# Maturing an antibody Fv against a GIY-YIG nuclease family protein

The target was a GIY-YIG nuclease family protein from Halobacteria.

Target sequence: MSLEWSEPYRLAERLDADPPDTGVYRIWYEEQDSTLAYIGESSNIPSRLYNHEQTFGEQGLFAYAERGDLDASHKRQEIETDLIGAYYIETKQAPLAQFGHTDRVPP

Starting antibody Fv, VH and VL: VH: EVQLQQSGPELVKPGASVKISCKASGYTSNNYAINWVKQSPEKSLEWIGEMNLYFKITTYNQNFKAKATLTVDQSSSTAYMQLKSLTSEDSAVYYCARVEDDFKSDTPPVMDVWGTGTTVTVSS VL: DIQMTQSPASLSASVGATVTITCRTSENVRGYLAWYQQRQGKSPQLLVYAASNLADGVPSRFSGSGSGTQYSLKINSLQSEDVARYYCQHSLSRPKTFGGGTQLEIK

Predicted structure:
Amino acid sequence: MSLEWSEPYRLAERLDADPPDTGVYRIWYEEQDSTLAYIGESSNIPSRLYNHEQTFGEQGLFAYAERGDLDASHKRQEIETDLIGAYYIETKQAPLAQFGHTDRVPP
Amino acid sequence: EVQLQQSGPELVKPGASVKISCKASGYTSNNYAINWVKQSPEKSLEWIGEMNLYFKITTYNQNFKAKATLTVDQSSSTAYMQLKSLTSEDSAVYYCARVEDDFKSDTPPVMDVWGTGTTVTVSS
Amino acid sequence: DIQMTQSPASLSASVGATVTITCRTSENVRGYLAWYQQRQGKSPQLLVYAASNLADGVPSRFSGSGSGTQYSLKINSLQSEDVARYYCQHSLSRPKTFGGGTQLEIK
């Protein structure tokens, strides 16, 4: 899988990042921390990240990979699932908030 | 049916503090923030801030950082706002309101459920 | 902070009339705009989100429109129950800010 990830941005800086509408994204804390909080897909990433700032806070980090070629949600969901699977294989855990378990996310 | 029940009216003296509660009920999802809004006697609305109930992450309007403290009791689904060093300018109706992050929604979030309101009257 | 200028400040109209309330923003809010209705002695209630989407349970005689820095709430076939104060609010960035409100009365 060849995804072109953006540089990291803080959720508070999401407007400066000017993310694309369609693609996949990931959220974590601490720029050098390999522990992910969430992996998502959206056809409106700006709106989705606005919601996530409330959940993960201004200091949460995100990066995105544009997939404007994937208009169908199930195709984006396949990439999302593959990313979650690859993360699980490497780390032996899902992203901390991936399945609604927000009590696992560090403060 | 989701409801946000706020504590009753407060009549307080200048310089005192007050703590307003906002209890959520009828809820099946836990991923939301409680927002707080001040409505002046002139009916203007000001956003005070928001707190996510699980991460307990708070964002304040700069104008209220010295005035308000947001907290939550997650086990009772109750959000609190403490207002300190009260003056007559703090006399207002204070609302809590819910904004939900359902993780899968592309829709911009909004205050879709509002609390019952708490009138704070500051007098000598 | 994004300034929200709402007009008119008050209006009176007959039952059955069509009225329009406008909201001008100091910056492009990219459709992150909501409308609220507050009846006398009650809490605000969401009418419109994302500029043009009706909230659940809102009568179809209400509609929202606009983009960029100019947004409108339209009420067709005005009913006596529509007597209320109406506010626009943006959620593009923090702090969220409200318009000054519009008081609607029945003649």
């Amino acid at each position: 899988m060849s995804l072109e990830w953006s540089e990291p941005y803080r959720l508070a800086e999401r407007l400066d990042a000017d993310p694309p509408d369609t693609g996949v994204y990931r959220i974590w804390y601490e720029e050098q921390d390999s522990t992910l909080a969430y992996i998502g897909e959206s056809s409106n990433i700006p709106s989705r990240l606005y919601n996530h700032e409330q959940t993960f806070g201004e200091q949460g980090l995100f990066a995105y990979a544009e997939r404007g070629d994937l208009d169908a949600s199930h195709k984006r969901q396949e990439i999302e699932t593959d990313l979650i699977g690859a993360y699980y294989i490497e780390t032996k855990q899902a992203p901390l908030a991936q399945f609604g378990h927000t009590d696992r996310v560090p403060p | 049916e989701v409801q946000l029940q706020q504590s009753g009216p407060e009549l307080v003296k200048p310089g005192a503090s007050v703590k307003i509660s906002c209890k959520a009920s009828g809820y099946t999802s836990n991923n939301y923030a409680i927002n707080w809004v001040k409505q002046s006697p002139e009916k203007s609305l000001e956003w005070i801030g928001e707190m996510n109930l699980y991460f307990k992450i708070t964002t304040y309007n700069q104008n209220f950082k010295a005035k308000a403290t947001l907290t939550v009791d997650q086990s009772s689904s109750t959000a609190y706002m403490q207002l300190k060093s009260l003056t007559s300018e703090d006399s207002a109706v204070y609302y809590c309101a819910r904004v939900e992050d359902d993780f899968k929604s592309d829709t911009p979030p909004v205050m879709d459920v509002w609390g019952t309101g708490t009138t704070v009257t500051v007098s000598s | 902070d994004i300034q929200m200028t709402q007009s008119p400040a008050s209006l009176s109209a007959s039952v059955g009339a069509t009225v329009t309330i406008t909201c001008r923003t100091s910056e492009n809010v990219r459709g992150y705009l909501a409308w609220y209705q507050q009846r006398q002695g009650k809490s605000p209630q969401l009418l419109v989100y994302a500029a043009s989407n009706l909230a659940d349970g809102v009568p179809s005689r209400f509609s929202g429109s606009g983009s960029g820095t100019q947004y409108s709430l339209k009420i067709n076939s005005l009913q006596s129950e529509d007597v209320a104060r109406y506010y626009c609010q943006h959620s593009l960035s923090r702090p969220k800010t409200f318009g000054g409100g519009t008081q609607l009365e029945i003649k």

Every structure and every outcome below was computed, not measured: binding was judged from modelled complexes and how well their interfaces scored.

## 1. VH positions 55, 99, 101 and 106

The first mutant carried VH p.Phe55Leu + p.Val99Gln + p.Asp101His + p.Asp106Thr, with residues counted sequentially along each chain. It was neither superior nor inferior by the score, so the starting design stayed the baseline. Phe55 had packed against target Thr55, Thr102 and Val105, whereas Leu55 packed on target Phe56. Gln99 replaced Val99's packing and backbone hydrogen bond with a hydrogen bond to target Gln54, and His101 kept Asp101's hydrogen bond to target Thr55. Asp106 lost most: its salt bridge with target Arg48 and hydrogen bonds to target Ser42 and Ser43 gave way to Thr106 packing on target Ser47. Gains and losses may have cancelled, but the mutations were not separated.

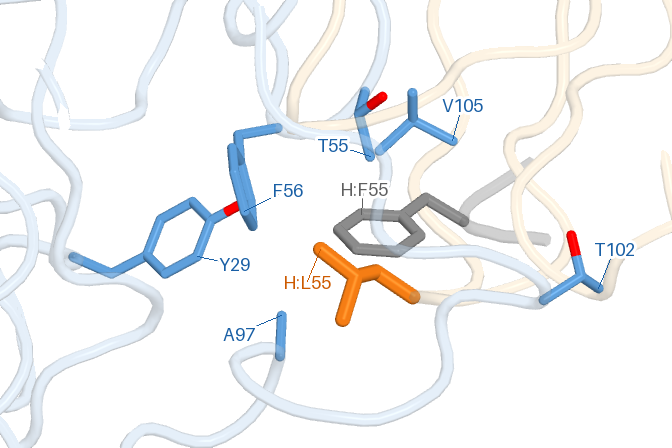
Close-up of VH p.Phe55Leu, with the old side chain in gray, the new one in orange and target residues, including Phe56, Thr102 and Val105, in blue. Dashes in these pictures mark polar contacts in a single prediction; only those that persist from model to model count as bonds in the text.

## 2. VH position 108 and VL position 94

The next mutant combined VH p.Pro108Tyr + VL p.Arg94Tyr. It was predicted to bind far more weakly, and the baseline was unchanged. In the baseline, Pro108 packed on target Ser47. VL Arg94 formed a salt bridge with target Glu53 and packed on target Tyr50, but also sat near the like-charged target Arg14. The mutant's placement was too uncertain to read new contacts from, so the model could not show which mutation did the harm.

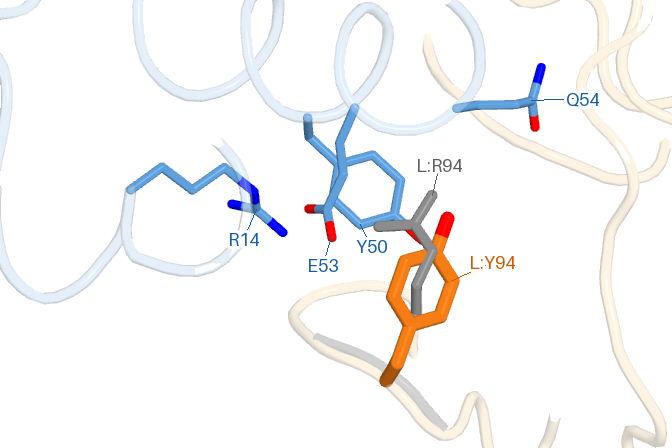
Close-up of VL p.Arg94Tyr, laid onto the earlier design's pose, near target Arg14, Tyr50, Glu53 and Gln54.

## 3. VH position 109 and VL position 94

This mutant paired VH p.Pro109Leu + VL p.Arg94Tyr. It was superior by the score and became the new baseline. Pro109 had packed on target Tyr50 and Asn51; Leu109 still packed on Asn51 and added backbone hydrogen bonds to both. VL Tyr94 gave up the salt bridge with target Glu53 but packed on target Glu53 and Glu58. Nearby, VL Lys96 gained a hydrogen bond to target Gln54, while VH Val99 lost its backbone hydrogen bond there. Leucine lacks proline's rigid ring, which may have helped the backbone settle. The credit remained shared, though VL Tyr94 was evidently acceptable in this company.

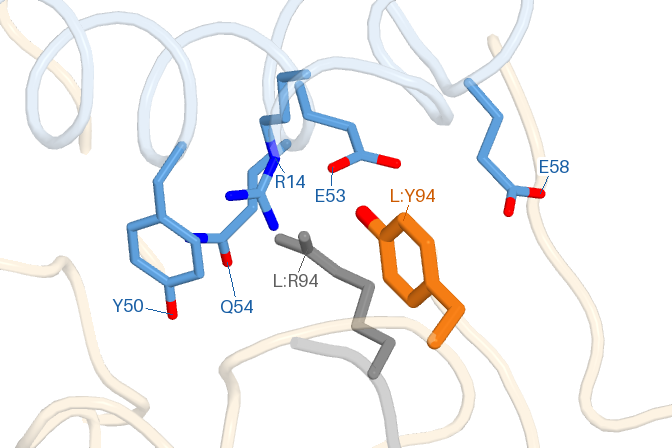
Close-up of VL p.Arg94Tyr near target Arg14, Tyr50, Glu53, Gln54 and Glu58.

## 4. VH positions 30, 106, 107 and 109

Four VH mutations came together: p.Asn30Asp + p.Asp106Ala + p.Thr107Ile + p.Leu109Met. The mutant was far inferior by the score, and the baseline held. There, Asn30 packed on target His101, and Asp106 held a salt bridge with target Arg48 and a hydrogen bond to target Ser42. Thr107 and Leu109 both made backbone hydrogen bonds to target Asn51. No reliable pose emerged for the mutant. Alanine cannot replace aspartate's charge, which may have contributed; yet Thr106 had also lost that salt bridge in a mutant that scored level, so this cannot be the whole explanation.

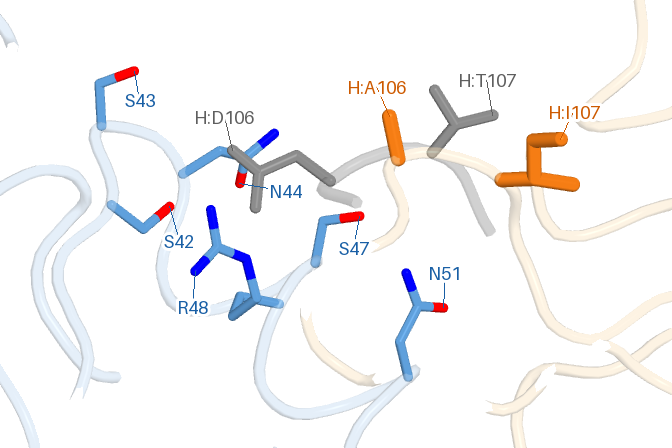
Close-up of VH p.Asp106Ala and p.Thr107Ile, laid onto the earlier design's pose, near target Ser42, Arg48 and Asn51.

## 5. VH positions 59 and 105, VL positions 32 and 94

Here the mutations were VH p.Thr59Ser + p.Ser105Asp + VL p.Tyr32Phe + p.Tyr94Val. Together they were predicted to be severely damaging, leaving the baseline in place. Thr59 had only brushed target Glu58, but Ser105 made backbone hydrogen bonds to target Arg48 and Asn51. VL Tyr32 packed on target Tyr50, and VL Tyr94 on target Glu53 and Glu58. Valine is smaller than tyrosine and may have covered less of that surface. With the mutant poorly placed, however, blame could not be assigned.

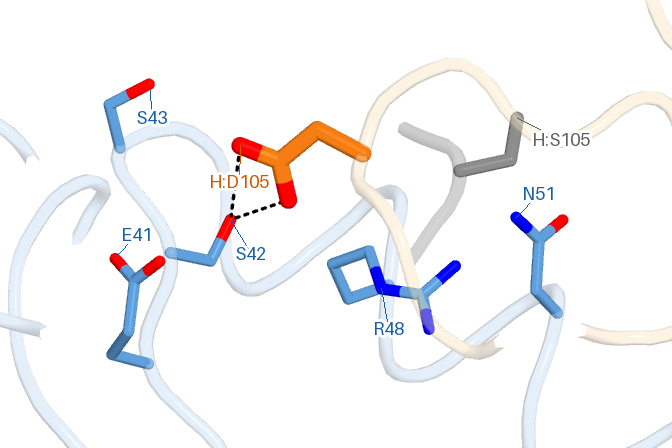
Close-up of VH p.Ser105Asp near target Glu41, Ser42, Arg48 and Asn51.

## 6. VH position 99

A single mutation followed: VH p.Val99Arg. The mutant was predicted to bind more tightly than the baseline and replaced it. Val99 had made only marginal contact with target Gln54. Arg99 packed on that residue and hydrogen-bonded to both its side chain and its backbone. Around it, VH Asn52 gained hydrogen bonds to the backbone of target Gln54 and Thr55, although VH Asn31 lost one to Thr55. A long, polar arginine probably suited polar Gln54 better than a short, greasy valine, and here no other mutation clouded the result.

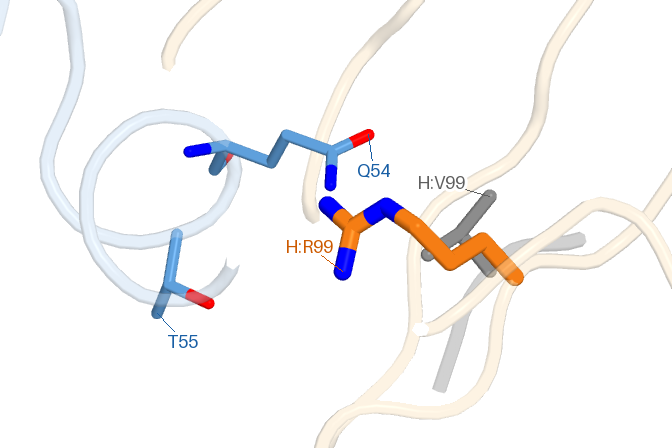
Close-up of VH p.Val99Arg near target Gln54 and Thr55.

## 7. VH position 55

VH p.Phe55Trp was tested alone. By the score it was on a par with the baseline, which kept Phe55. That phenylalanine packed on target Thr55, Phe56 and Ala97. Trp55 kept Phe56 and Ala97, left Thr55, and reached target Tyr29, Ala37 and Leu96. The larger aromatic surface touched more of the pocket, but the lost contact may have offset the gain.

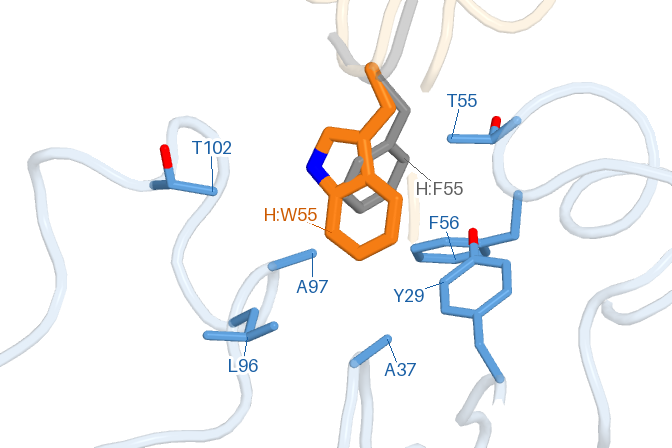
Close-up of VH p.Phe55Trp near target Tyr29, Ala37, Thr55, Phe56 and Ala97.

## 8. VH positions 54, 55, 103 and 105

This mutant held VH p.Tyr54Phe + p.Phe55Ser + p.Phe103Val + p.Ser105Tyr. It was far inferior by the score, so the baseline remained. Tyr54 had packed on target Ala97 and Gly100, and Phe55 on target Thr55, Phe56 and Ala97. Phe103 was buried among target Tyr38, His52, Thr55, Phe56 and Ala97, while Ser105 made backbone hydrogen bonds to target Arg48 and Asn51. The mutant could not be placed with confidence. Swapping two large aromatics for small side chains plausibly cost packing, but the four effects were not separated.

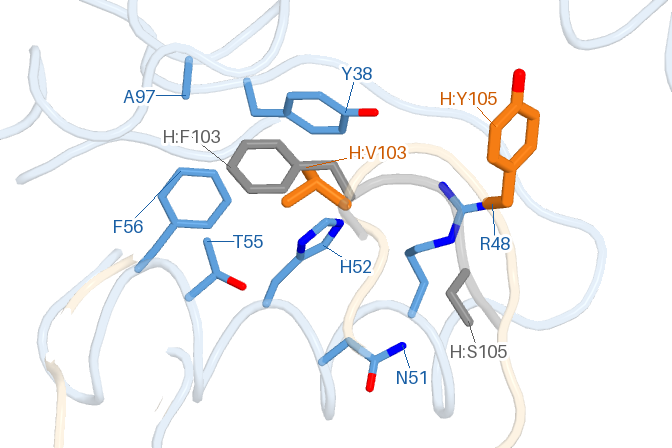
Close-up of VH p.Phe103Val and p.Ser105Tyr near target Tyr38, Arg48, Asn51, His52 and Phe56.

## 9. VH positions 55, 101 and 103, VL position 93

The mutations were VH p.Phe55Trp + p.Asp101Met + p.Phe103Leu + VL p.Ser93Ile. The combination was predicted to be advantageous and became the baseline. Trp55 packed on target Tyr29, Ala37, Phe56, Ala97 and Val105. Met101 gave up Asp101's hydrogen bond to target Thr55 but still packed there. Leu103 kept target Tyr38, His52 and Phe56 while leaving Thr55 and Ala97. VL Ile93 grazed target Arg14 and Leu15, where Ser93 had made no steady contact. Since Trp55 alone had scored level, the gain probably depended on its companions or on the combination.

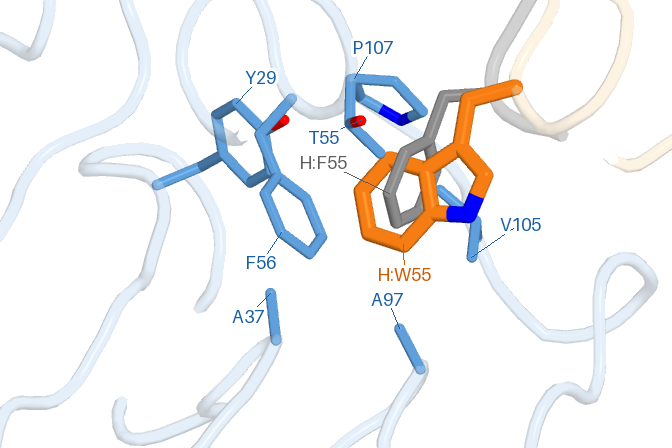
Close-up of VH p.Phe55Trp near target Tyr29, Ala37, Phe56, Ala97 and Val105.

## 10. VH positions 54 and 107

Next came VH p.Tyr54Glu + p.Thr107Asp. The pair was predicted to be tolerated, with no real change by the score, and the baseline was retained. Tyr54 had packed on target Ala97, Gly100 and Thr102; Glu54 instead packed on and hydrogen-bonded to target His101. Asp107 preserved the backbone hydrogen bond to target Asn51. VH Trp55 shifted, trading target Tyr29 and Ala37 for Thr55. The new polar contact may have compensated for the lost aromatic packing.

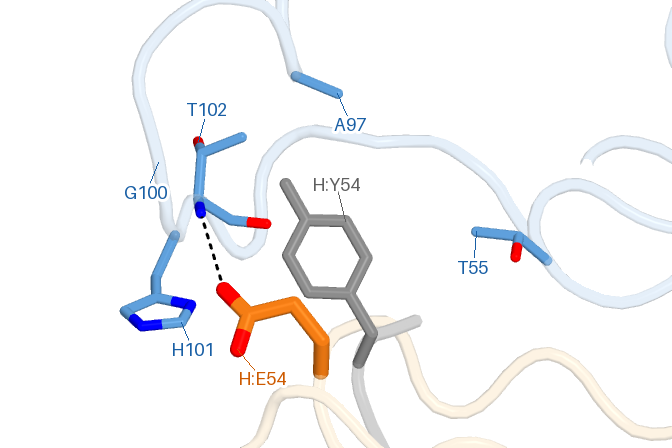
Close-up of VH p.Tyr54Glu near target Ala97, Gly100, His101 and Thr102.

## 11. VH positions 50 and 107

The mutant contained VH p.Glu50Tyr + p.Thr107Gly. It was predicted to bind far more weakly, and the baseline stood. Glu50 had scarcely met target Gln54, whereas Tyr50 packed on it and hydrogen-bonded to its backbone. Gly107 kept the backbone hydrogen bond to target Asn51. VL Lys96 lost its hydrogen bond to target Gln54, and VH Trp55 shifted much as it had in the preceding, tolerated mutant. These contacts did not account for so large a drop.

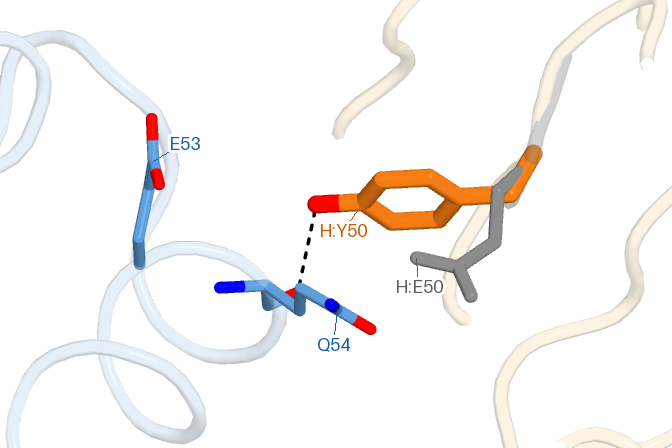
Close-up of VH p.Glu50Tyr near target Glu53 and Gln54.

## 12. VH positions 54, 59 and 108, VL position 92

This set was VH p.Tyr54Thr + p.Thr59Gly + p.Pro108Asp + VL p.Leu92Ile. It was far inferior by the score and did not displace the baseline. Thr54 exchanged Tyr54's packing on target Ala97, Gly100 and Thr102 for packing on His101. Gly59 lost a faint contact with target Glu58. Asp108 still packed on target Tyr50, and VL Ile92 kept Leu92's contacts with target Arg14 and Leu15. VH Leu109 lost its backbone hydrogen bond to target Asn51. Threonine's smaller surface may have hurt at position 54, but the contacts did not explain the full fall.

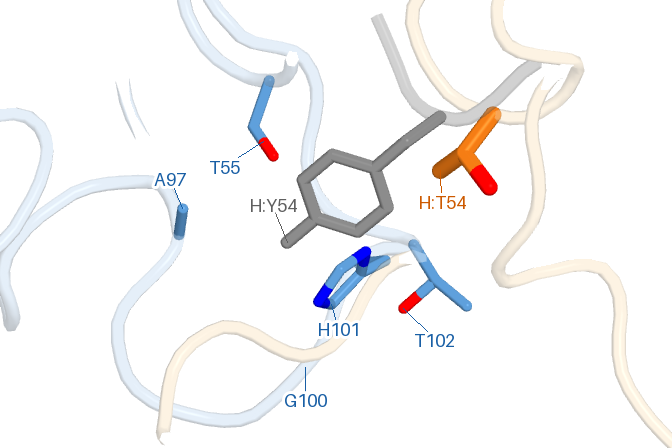
Close-up of VH p.Tyr54Thr near target Ala97, Gly100, His101 and Thr102.

## 13. VH positions 55, 57, 101 and 105

The mutations were VH p.Trp55Phe + p.Ile57Val + p.Met101Phe + p.Ser105Glu. Their combined effect was predicted to be highly damaging, so the baseline persisted. Phe55 lost target Tyr29 and Ala37 but regained Thr55. Val57 kept target Phe56 and lost Gly57, while Phe101 still packed on target Thr55. Glu105 lost Ser105's backbone hydrogen bonds to target Arg48 and Asn51. Elsewhere, VH Arg99 lost its hydrogen bond to target Gln54, and VH Asp106 its backbone hydrogen bond to target Ser47. The bulkier, charged glutamate may have disturbed this loop, though no single mutation was isolated.

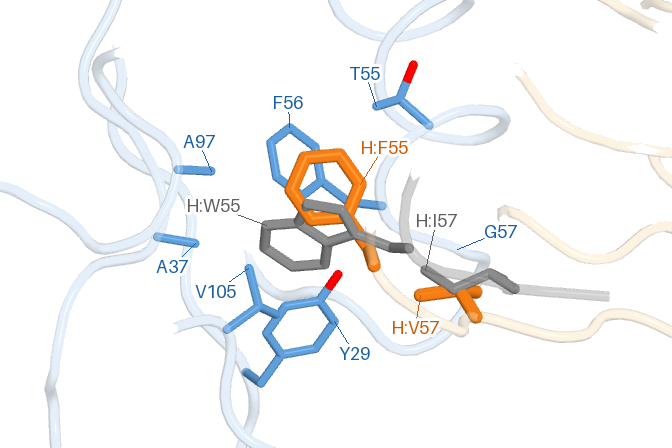
Close-up of VH p.Trp55Phe and p.Ile57Val near target Tyr29, Ala37, Thr55, Phe56 and Gly57.

## 14. VH positions 57 and 104

VH p.Ile57Val + p.Lys104Asp were tried together. The mutant was inferior by the score, and the baseline was kept. Val57 again held target Phe56 but not Gly57. Asp104 preserved Lys104's backbone hydrogen bond to target Arg48 and added a salt bridge with it, plus a hydrogen bond to target Tyr38. It also lay near target Glu80. Repulsion between those two negative charges may have helped outweigh the gains, alongside valine's smaller surface.

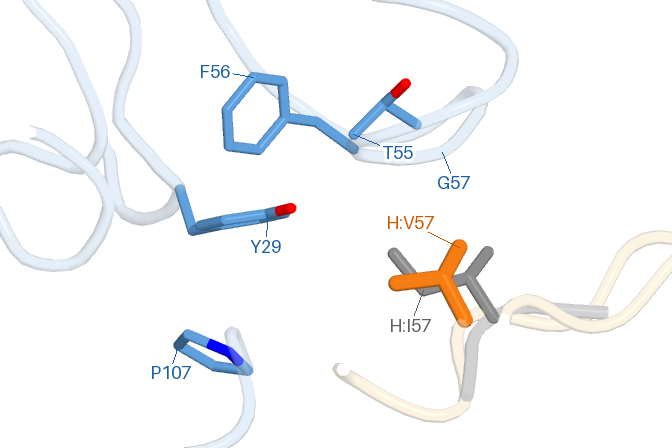
Close-up of VH p.Ile57Val near target Tyr29, Thr55, Phe56 and Gly57.

## 15. VH positions 55, 57 and 105, VL position 94

This mutant brought together VH p.Trp55Phe + p.Ile57Val + p.Ser105Asp + VL p.Tyr94Arg. It was predicted to bind far more weakly than the baseline, which was not replaced. Phe55 packed on target Thr55, Phe56, Ala97, Thr102 and Val105, but no longer on Tyr29 or Ala37. Val57 made only glancing contacts. Asp105 kept its backbone hydrogen bond to target Asn51 and lost the one to Arg48. VL Arg94 formed salt bridges with target Glu53 and Glu58, yet these opposite-charge contacts evidently did not rescue the combination.

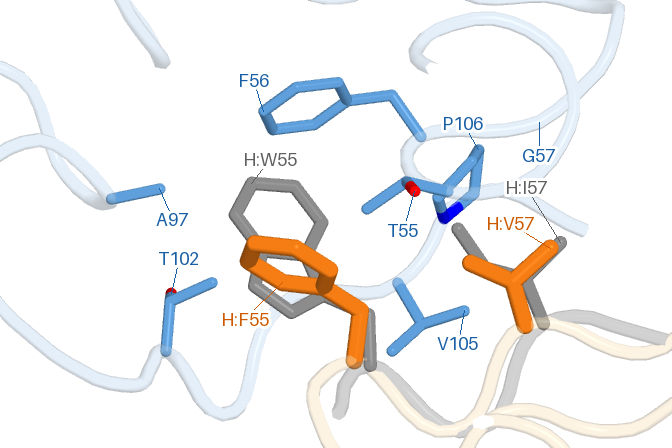
Close-up of VH p.Trp55Phe and p.Ile57Val near target Thr55, Phe56, Gly57, Ala97 and Val105.

## The overall best design

The best design was the mutant that introduced VH Trp55, Met101 and Leu103 with VL Ile93, on top of VH Arg99, VH Leu109 and VL Tyr94. It was predicted to bind far more tightly than the starting design.

Final VH and VL: VH: EVQLQQSGPELVKPGASVKISCKASGYTSNNYAINWVKQSPEKSLEWIGEMNLYWKITTYNQNFKAKATLTVDQSSSTAYMQLKSLTSEDSAVYYCARREMDLKSDTPLVMDVWGTGTTVTVSS VL: DIQMTQSPASLSASVGATVTITCRTSENVRGYLAWYQQRQGKSPQLLVYAASNLADGVPSRFSGSGSGTQYSLKINSLQSEDVARYYCQHSLIYPKTFGGGTQLEIK

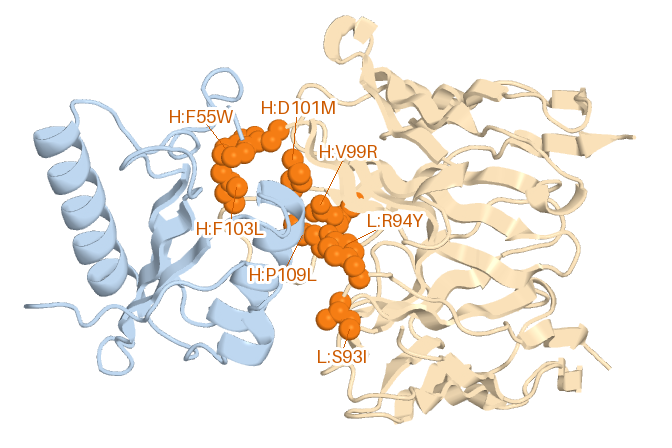
The whole final complex, with the target in pale blue, the binder in pale orange and the side chains that differ from the start as orange spheres.

## What this target wants from a binder

The clearest lesson was at VH 99: the predictions favored a long, polar arginine facing target Gln54. At VH 55 they favored a large aromatic over target Phe56 and Ala97. Phenylalanine and tryptophan scored level when compared alone, while serine appeared only in a far inferior mutant.

Other lessons carry more doubt, because mutations arrived together. At VH 103, a sizeable hydrophobic residue, phenylalanine or leucine, suited target Tyr38, His52 and Phe56. At VH 57, isoleucine looked safer than valine, which occurred only in inferior mutants. VH 54 accepted tyrosine or, in one pairing, glutamate. At VH 101, methionine's packing on target Thr55 could stand in for aspartate's hydrogen bond.

Along the loop facing target Arg48 and Asn51, the predictions favored leaving VH Ser105 alone: aspartate, glutamate and tyrosine there all came with large losses. VH Pro108 also looked best kept, and VH Leu109 worked well. Asp106 offered a fitting negative charge to target Arg48, though threonine was once tolerated. On VL, Tyr94 was preferred to valine or arginine beside target Glu53 and Glu58.

The broader caution is that an added hydrogen bond or salt bridge did not guarantee a better prediction. New contacts are best weighed against what they displace, and tested singly where possible.